# Redesigning an antibody against an anti-sigma factor antagonist

The target, an anti-sigma factor antagonist from Desulfatibacillum: MRIHSKQEQDVMILTPMEKNIDASIQDEFKAALVEAIDEGHKKIVLDLSHVKFLDSSGLGVMVSMVKKLSGSGALAFCGIQEQVGQVFSLTRLDRVFNIYPNKNVALDALVSKGPATEGAV

The starting antibody Fv: VH: EVQLVQSGAEVKEPGSSVKVSCKASGGTFNNLFISWVRQAPGQGLEWMGVITPGFGTANYAQKFQGRVTITADESTTTVYMELSSLRSDDTALYYCARADLVGVFPDGIDVIFDPWGQGTLVTVSS VL: AIRMTQSPSSLSASVGDRVTITCRASQSIYEALNWYQQKPGKAPKVLIYGASSLQSGVPSRFSGSGSGTDFTLTISRLQPEDFATYYCQQFFSPEISFGGGTKVEIK

The predicted pose of the binder on its target:
């Protein structure tokens, strides 16, 4: 699985280069997110701008990672394409996930919040 | 393999509520998306809503908004659908089903229902 | 909500016939269209997803076609076990909806 990573200030930006995030790459996708957390990154932007497809496995990884960071950090999402956005609307994960139009807006939001603001109003 | 087993048939009075259970086995409960679909006698299929058990968030069809509540209990791997203010036209077979995300060629996402529970008949006496 | 109109509402056909069922969406849904078979007393079973993809274990006499607003389910050689009601279902909108169904009766 190809994932580009870039740190901006105290935010790690992860950009999967795969068109599909599905059961075939689920373990590698989860491992990449867990590795960033284990390296001490508390603020993560997941840039989905190249992603055209998610299955239940890929979505389950995202749910798990939001929960893992909920008390200690933040996971933000950006670059959601239309059909992926329809899945987020169907499941109402759009009300749970911090979703931004692009990585720059997501970065600005996470930098301005300071560390570990999960659960704030 | 995911399996869904529902509670038994119920007979209810108009104006009351019914709560139908759907026990999931196989797979990871918090990664499932469980939908409810009903079918009145001799009629078609009608989507009621879906729950994401991992966060307890639910989305409801507009027709049922305000009357339906879908909840999940992780400890028993069970999803519940509660329909309130029952009317005679709520008499139906109520199904739970896993909402499964599938890829379509060349670039697309679709949602199918597979598997289904066996159905729960709810009869609202007139 | 996206309305799904199925035609015909019912039909009678003989074993071996080619049967065609149509589903029309009130707006473009691209290829996000599924076909289900339901036999009396049973839960629905997915046959076709993404307009044309055959679900595993489904006989090859079932096929789907179409995109946008107009979709077709075809049974190339009707068998006695194909007596059932068939439903289309869309996912393009966040509110999922089904067609009204097509009952296939074998003469």

All structures and binding outcomes here come from computation, with nothing measured. Numbering is sequential along each chain. Antibody residues are labelled heavy or light, and unlabelled ones belong to the target.

The site spans two helical stretches, roughly S56 to K67 and Q83 to V96, and neighbouring loop residues such as F53. At the start, heavy F55 lies against V63, V66, L93, V96 and F97, CDR-H3 reaches S56 and V87, and both chains surround L90. Each step mutates the parent, meaning the best design so far.

1. How does heavy G108W affect complex formation? The complex is predicted to be favoured. The CDR-H3 glycine only grazes F53 and Q83, whereas tryptophan rests its broad ring on Q83. Backbone hydrogen bonds also appear from heavy L101 to S56 and heavy I109 to Q83, suggesting a better-seated loop. This becomes the parent.

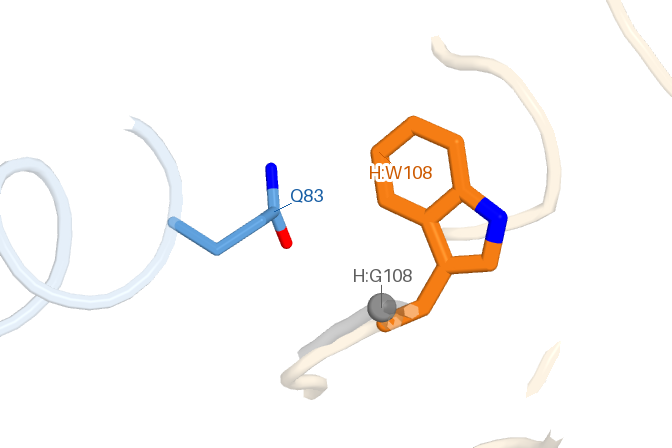
Heavy G108W beside Q83, with the old side chain gray, the new one orange and target residues blue. The close-ups each come from a single predicted structure, whose polar contacts are dashed; the description keeps to bonds found in a majority of the models.

2. What's the binding outcome of heavy G103I? A predicted reduction. Isoleucine packs against F53, which glycine hardly reaches, but both backbone hydrogen bonds from step 1 disappear. The added bulk may unsettle the loop in this background. The parent stays.

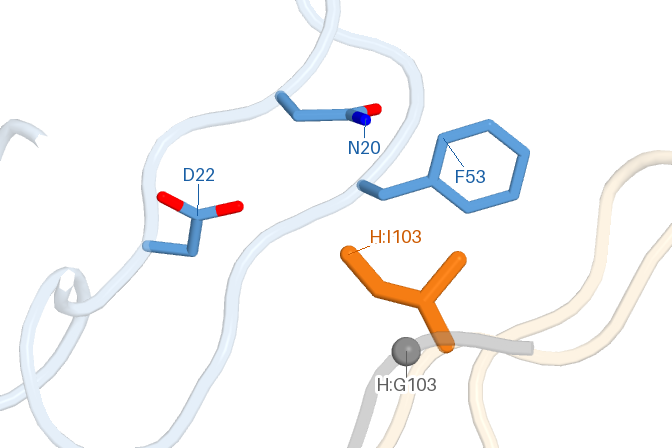
Heavy G103I with N20, D22 and F53.

3. Do heavy T52V and heavy W108Q leave binding intact? No, predicted binding is severely impaired, and no reliable pose emerges. Valine lacks the hydroxyl that lets heavy T52 hydrogen-bond to the T91 backbone, and glutamine removes the ring from Q83. Either could be responsible, and both are dropped.

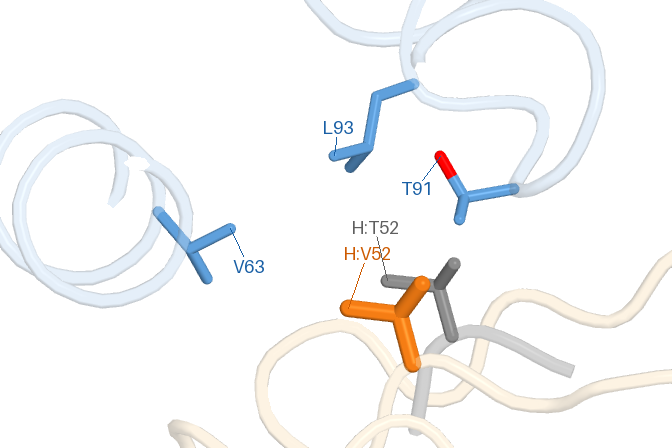
Heavy T52V with V63, T91 and L93.

4. Do light F91L and light F92L bring stronger binding than the parent's? No, modelled binding weakens sharply, with no dependable placement for the antibody. Light F91 covers Q86, V87 and L90, while light F92 only brushes Q86. Leucines may not replace those flat rings, though their effects can't be separated. Neither is kept.

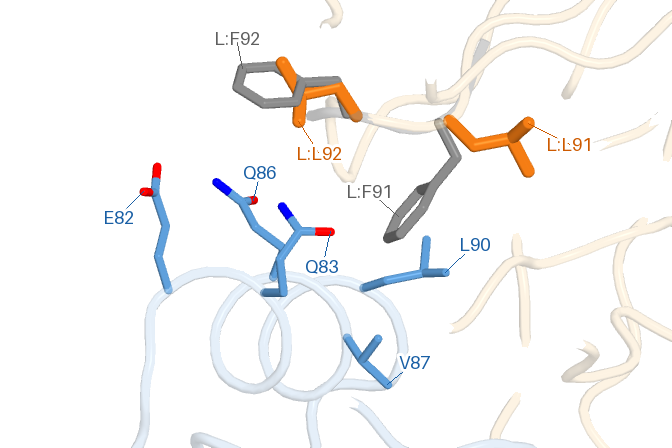
Light F91L and light F92L laid onto the parent's pose, with Q86, V87 and L90.

5. Say we engineer in heavy T52V, heavy W108Q and light P94D: gain, loss or no real change? A large predicted loss. Light D94 keeps the proline's contact with S89, reaches L90 and forms a salt bridge with R92. But heavy V52 touches T91 without hydrogen-bonding, and heavy Q108 and heavy I109 both lose their hold on Q83. The salt bridge does not rescue the pair from step 3, so the parent stands.

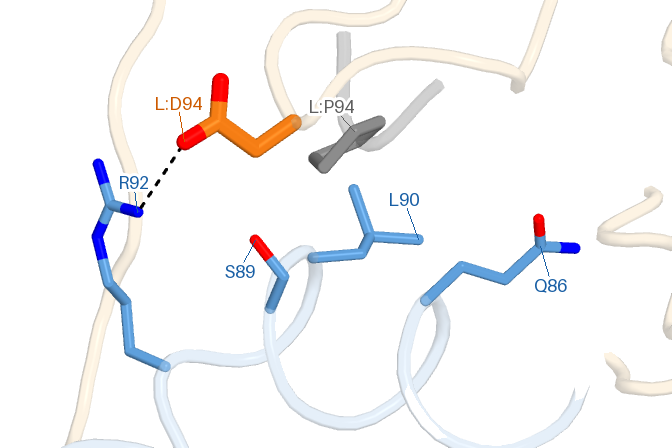
Light P94D with Q86, S89, L90 and R92.

6. What does light A32K do to complex formation? The complex is predicted to be strongly disfavoured, and no credible pose is found. This CDR-L1 alanine has no consistent target contact, so contacts don't explain the result. A long, charged lysine might crowd neighbouring loops. Alanine stays.

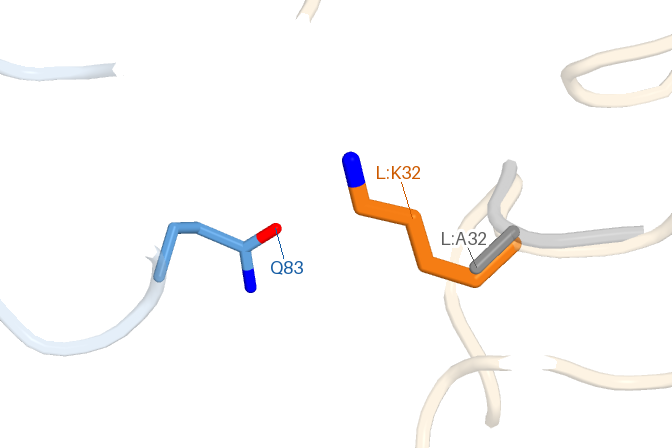
Light A32K laid onto the parent's pose, near Q83.

7. What happens to binding with heavy D107S? No meaningful shift is predicted. The aspartate forms a salt bridge with K19 and touches K52, while serine merely skims Q83. That charge pair seems to be worth little, perhaps because water competes for it. The parent is unchanged.

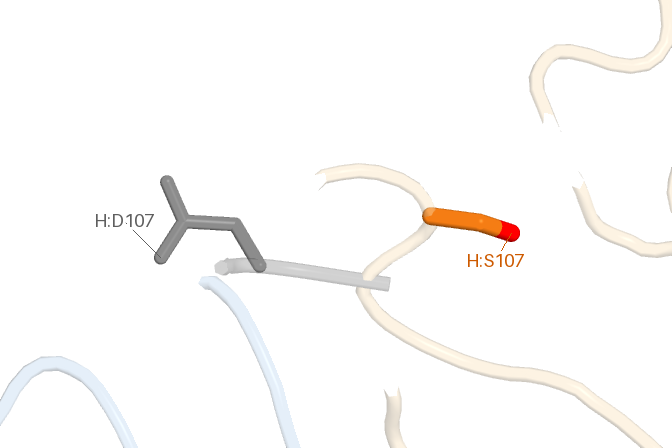
Heavy D107S, with the old binder laid onto the new pose and no target residue close enough to draw.

8. Does binding survive heavy L101S with light S93V? No, it is predicted to suffer badly, leaving no trustworthy pose. Heavy L101 nestles against D55, S56, L59 and V87, and its backbone hydrogen-bonds to S56. Light S93 scarcely meets Q86. Losing the leucine's hydrophobic bulk is the likelier cause, but it isn't tested alone. Both are discarded.

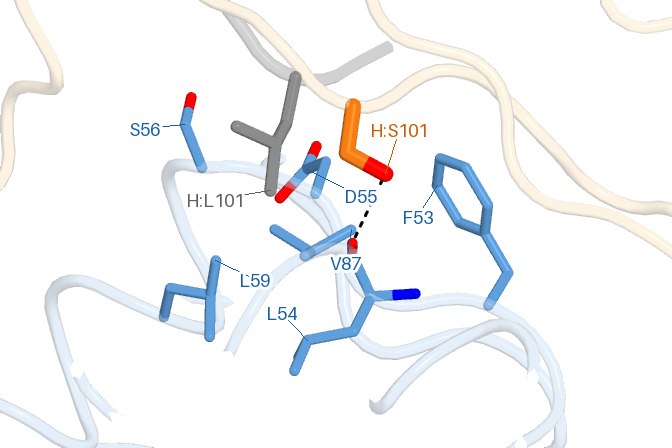
Heavy L101S with F53, D55, S56, L59 and V87.

9. Does heavy G54A bind more strongly than the parent? Yes, stronger binding is predicted. Alanine retains the glycine's backbone hydrogen bond to K67. Nearby, heavy N59 gains a bond to the S89 backbone, while heavy T57 loses its bond to T91. That exchange doesn't clearly explain the gain, though the methyl group may steady CDR-H2. This is the new parent.

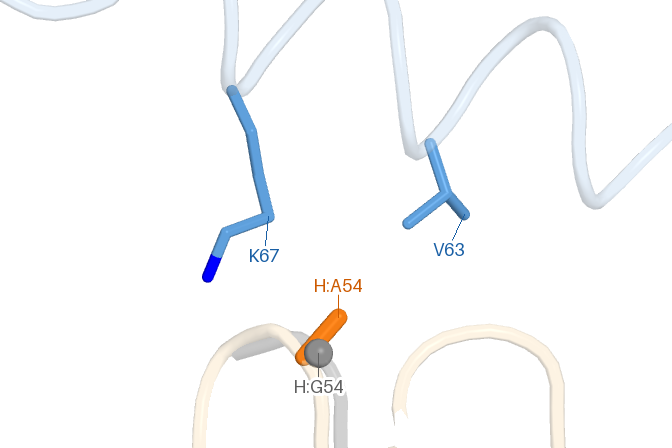
Heavy G54A with V63 and K67.

10. Suppose we introduce heavy T52Q, heavy T57Y and light S93Y: gain, loss or neither? A predicted loss. The heavy tyrosine extends contact from V96 to R92 and R95, and the light one settles on Q86 and S89. However, heavy Q52 meets V63 instead of bonding to T91, heavy F55 leaves F97, and heavy V111 leaves L90. The larger side chains may together spoil the central fit. None carries forward.

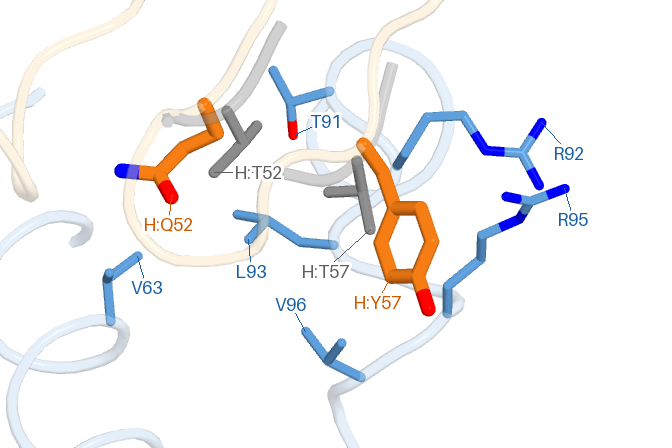
Heavy T57Y and heavy T52Q with V63, T91, R92, L93, R95 and V96.

11. How does complex formation respond to light F91Y? It is predicted to be heavily disfavoured, with no convincing pose. Tyrosine adds just a hydroxyl to the ring lying on Q86, V87 and L90. Taken with step 4, this suggests a snug, nonpolar space suited to phenylalanine, which stays.

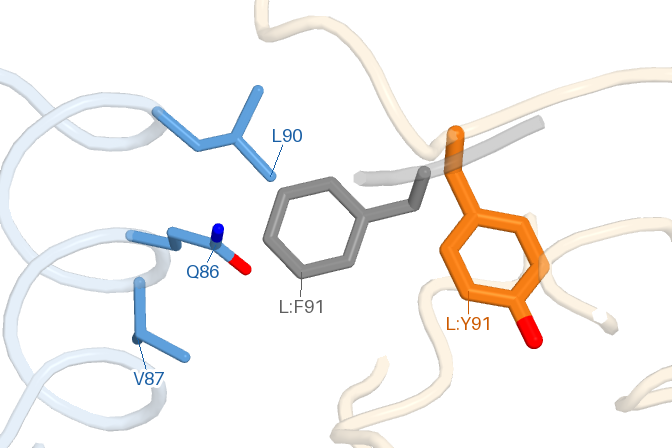
Light F91Y with Q86, V87 and L90.

12. What's the outcome of heavy D107S on the current parent? No appreciable shift in predicted binding. Serine gives up the K19 salt bridge, touches K52 and preserves a backbone hydrogen bond to Q83. The charge again looks dispensable, and the parent remains.

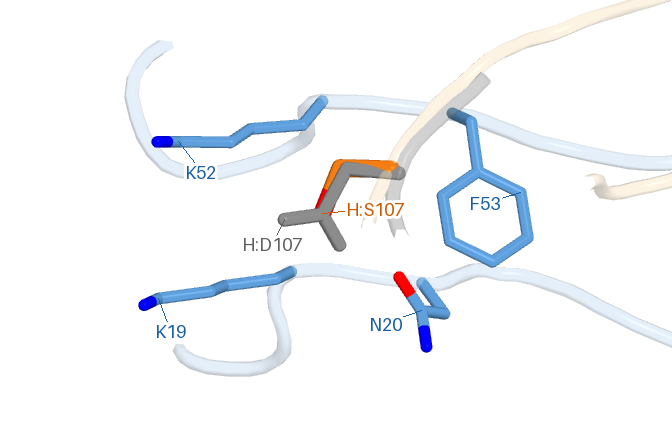
Heavy D107S with K19, N20, K52 and F53.

13. Do heavy N30D, heavy F33V and heavy G103I leave binding intact? Yes, and they are predicted to improve it. Where asparagine made only glancing contact, heavy D30 lies against V63, hydrogen-bonds to S64 and pairs its negative charge with K67. Heavy V33 keeps T91 but lets go of L59, and heavy I103 newly reaches N20, F53, L54 and D55. Heavy A54 loses its bond to K67. Since isoleucine alone was unfavourable in step 2, its value may depend on its surroundings. All three enter the parent, with the credit undivided.

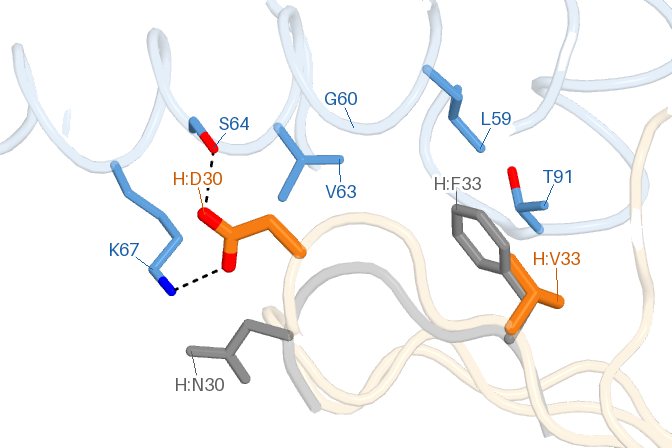
Heavy N30D and heavy F33V with L59, G60, V63, S64, K67 and T91.

14. Do heavy D107S and light I96L strengthen binding? Yes, modelled binding is stronger. Heavy S107, like the aspartate, hardly touches F53 and Q83, and light L96 meets L90 as isoleucine did. Elsewhere, heavy N31 gains S56, heavy I109 gains L54 and heavy N59 bonds to the S89 backbone, while light F91 loses L90. The serine's earlier neutrality hints that leucine drives a subtle repacking, but leucine is never tried alone. Both are kept.

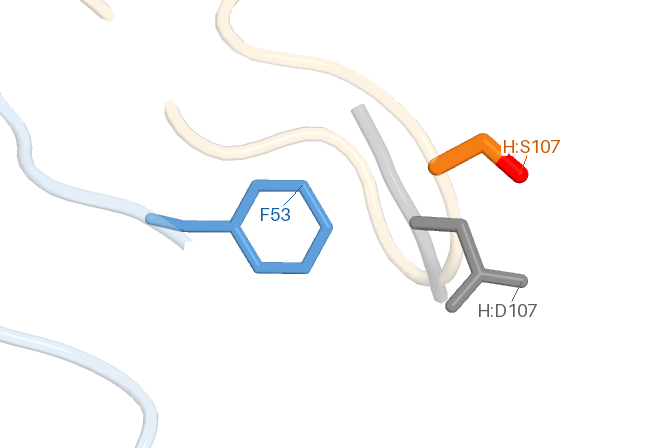
Heavy D107S beside F53.

15. Say we make heavy N31T and heavy I109V: gain, loss or no real change? A large predicted loss, with a shifted pose. Heavy T31 meets G60 rather than S56. The shorter heavy V109 keeps V84 and V87 but loses F53, L54 and Q83, including the backbone hydrogen bond. Heavy D30 also loses its bond to S64. Underfilling the hydrophobic patch is plausible, though either mutation could cause the shift. Neither is retained.

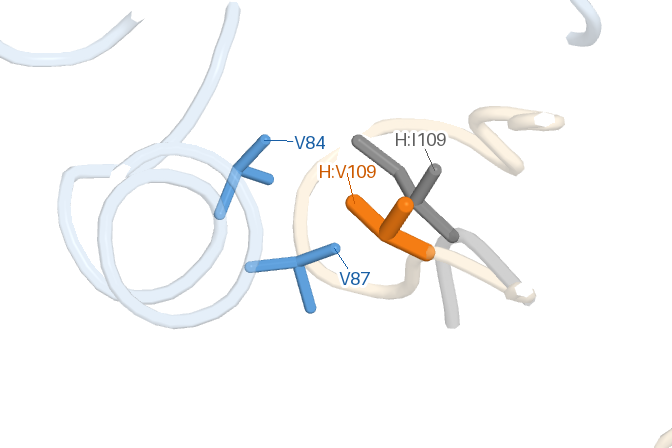
Heavy I109V with V84 and V87, the old binder laid onto the new pose.

The best design comes from step 14 and carries heavy N30D, F33V, G54A, G103I, D107S and G108W, plus light I96L. It is predicted to bind far better than the start, with a confidently modelled interface.

Its sequence: VH: EVQLVQSGAEVKEPGSSVKVSCKASGGTFDNLVISWVRQAPGQGLEWMGVITPAFGTANYAQKFQGRVTITADESTTTVYMELSSLRSDDTALYYCARADLVIVFPSWIDVIFDPWGQGTLVTVSS VL: AIRMTQSPSSLSASVGDRVTITCRASQSIYEALNWYQQKPGKAPKVLIYGASSLQSGVPSRFSGSGSGTDFTLTISRLQPEDFATYYCQQFFSPELSFGGGTKVEIK

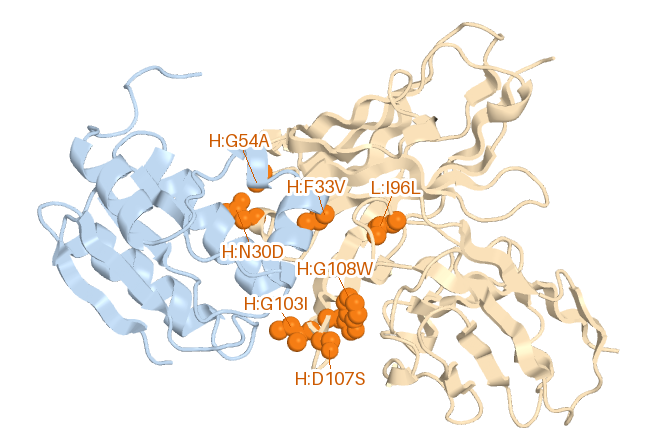
The final complex, with the target pale blue, the binder pale orange and side chains that differ from the start as orange spheres.

So what does this target want? The predictions favour hydrophobic coverage: heavy F55 against the patch from V63 to F97, heavy L101 against L59 and V87, heavy I109 between F53 and V84, and aliphatic residues such as heavy V50, heavy V111 and light L96 around L90. Heavy F55, V50 and V111 are never varied, so their case rests on contacts alone. Tryptophan at heavy 108 and alanine at heavy 54 each help as single mutations.

The favoured polar groups are short ones: heavy T52, T57 and N59 bonding to the backbone from S89 to T91, and heavy D30 facing S64 and K67. Salt bridges are no guarantee, since the one to K19 appears expendable and the one to R92 comes in a much poorer design.

The predictions argue against tyrosine in place of light F91, lysine at light 32, and heavy G103I without supporting changes. With less certainty, because these were only tested in combinations, they also argue against replacing heavy T52 or shrinking light F91 or heavy L101, W108 or I109.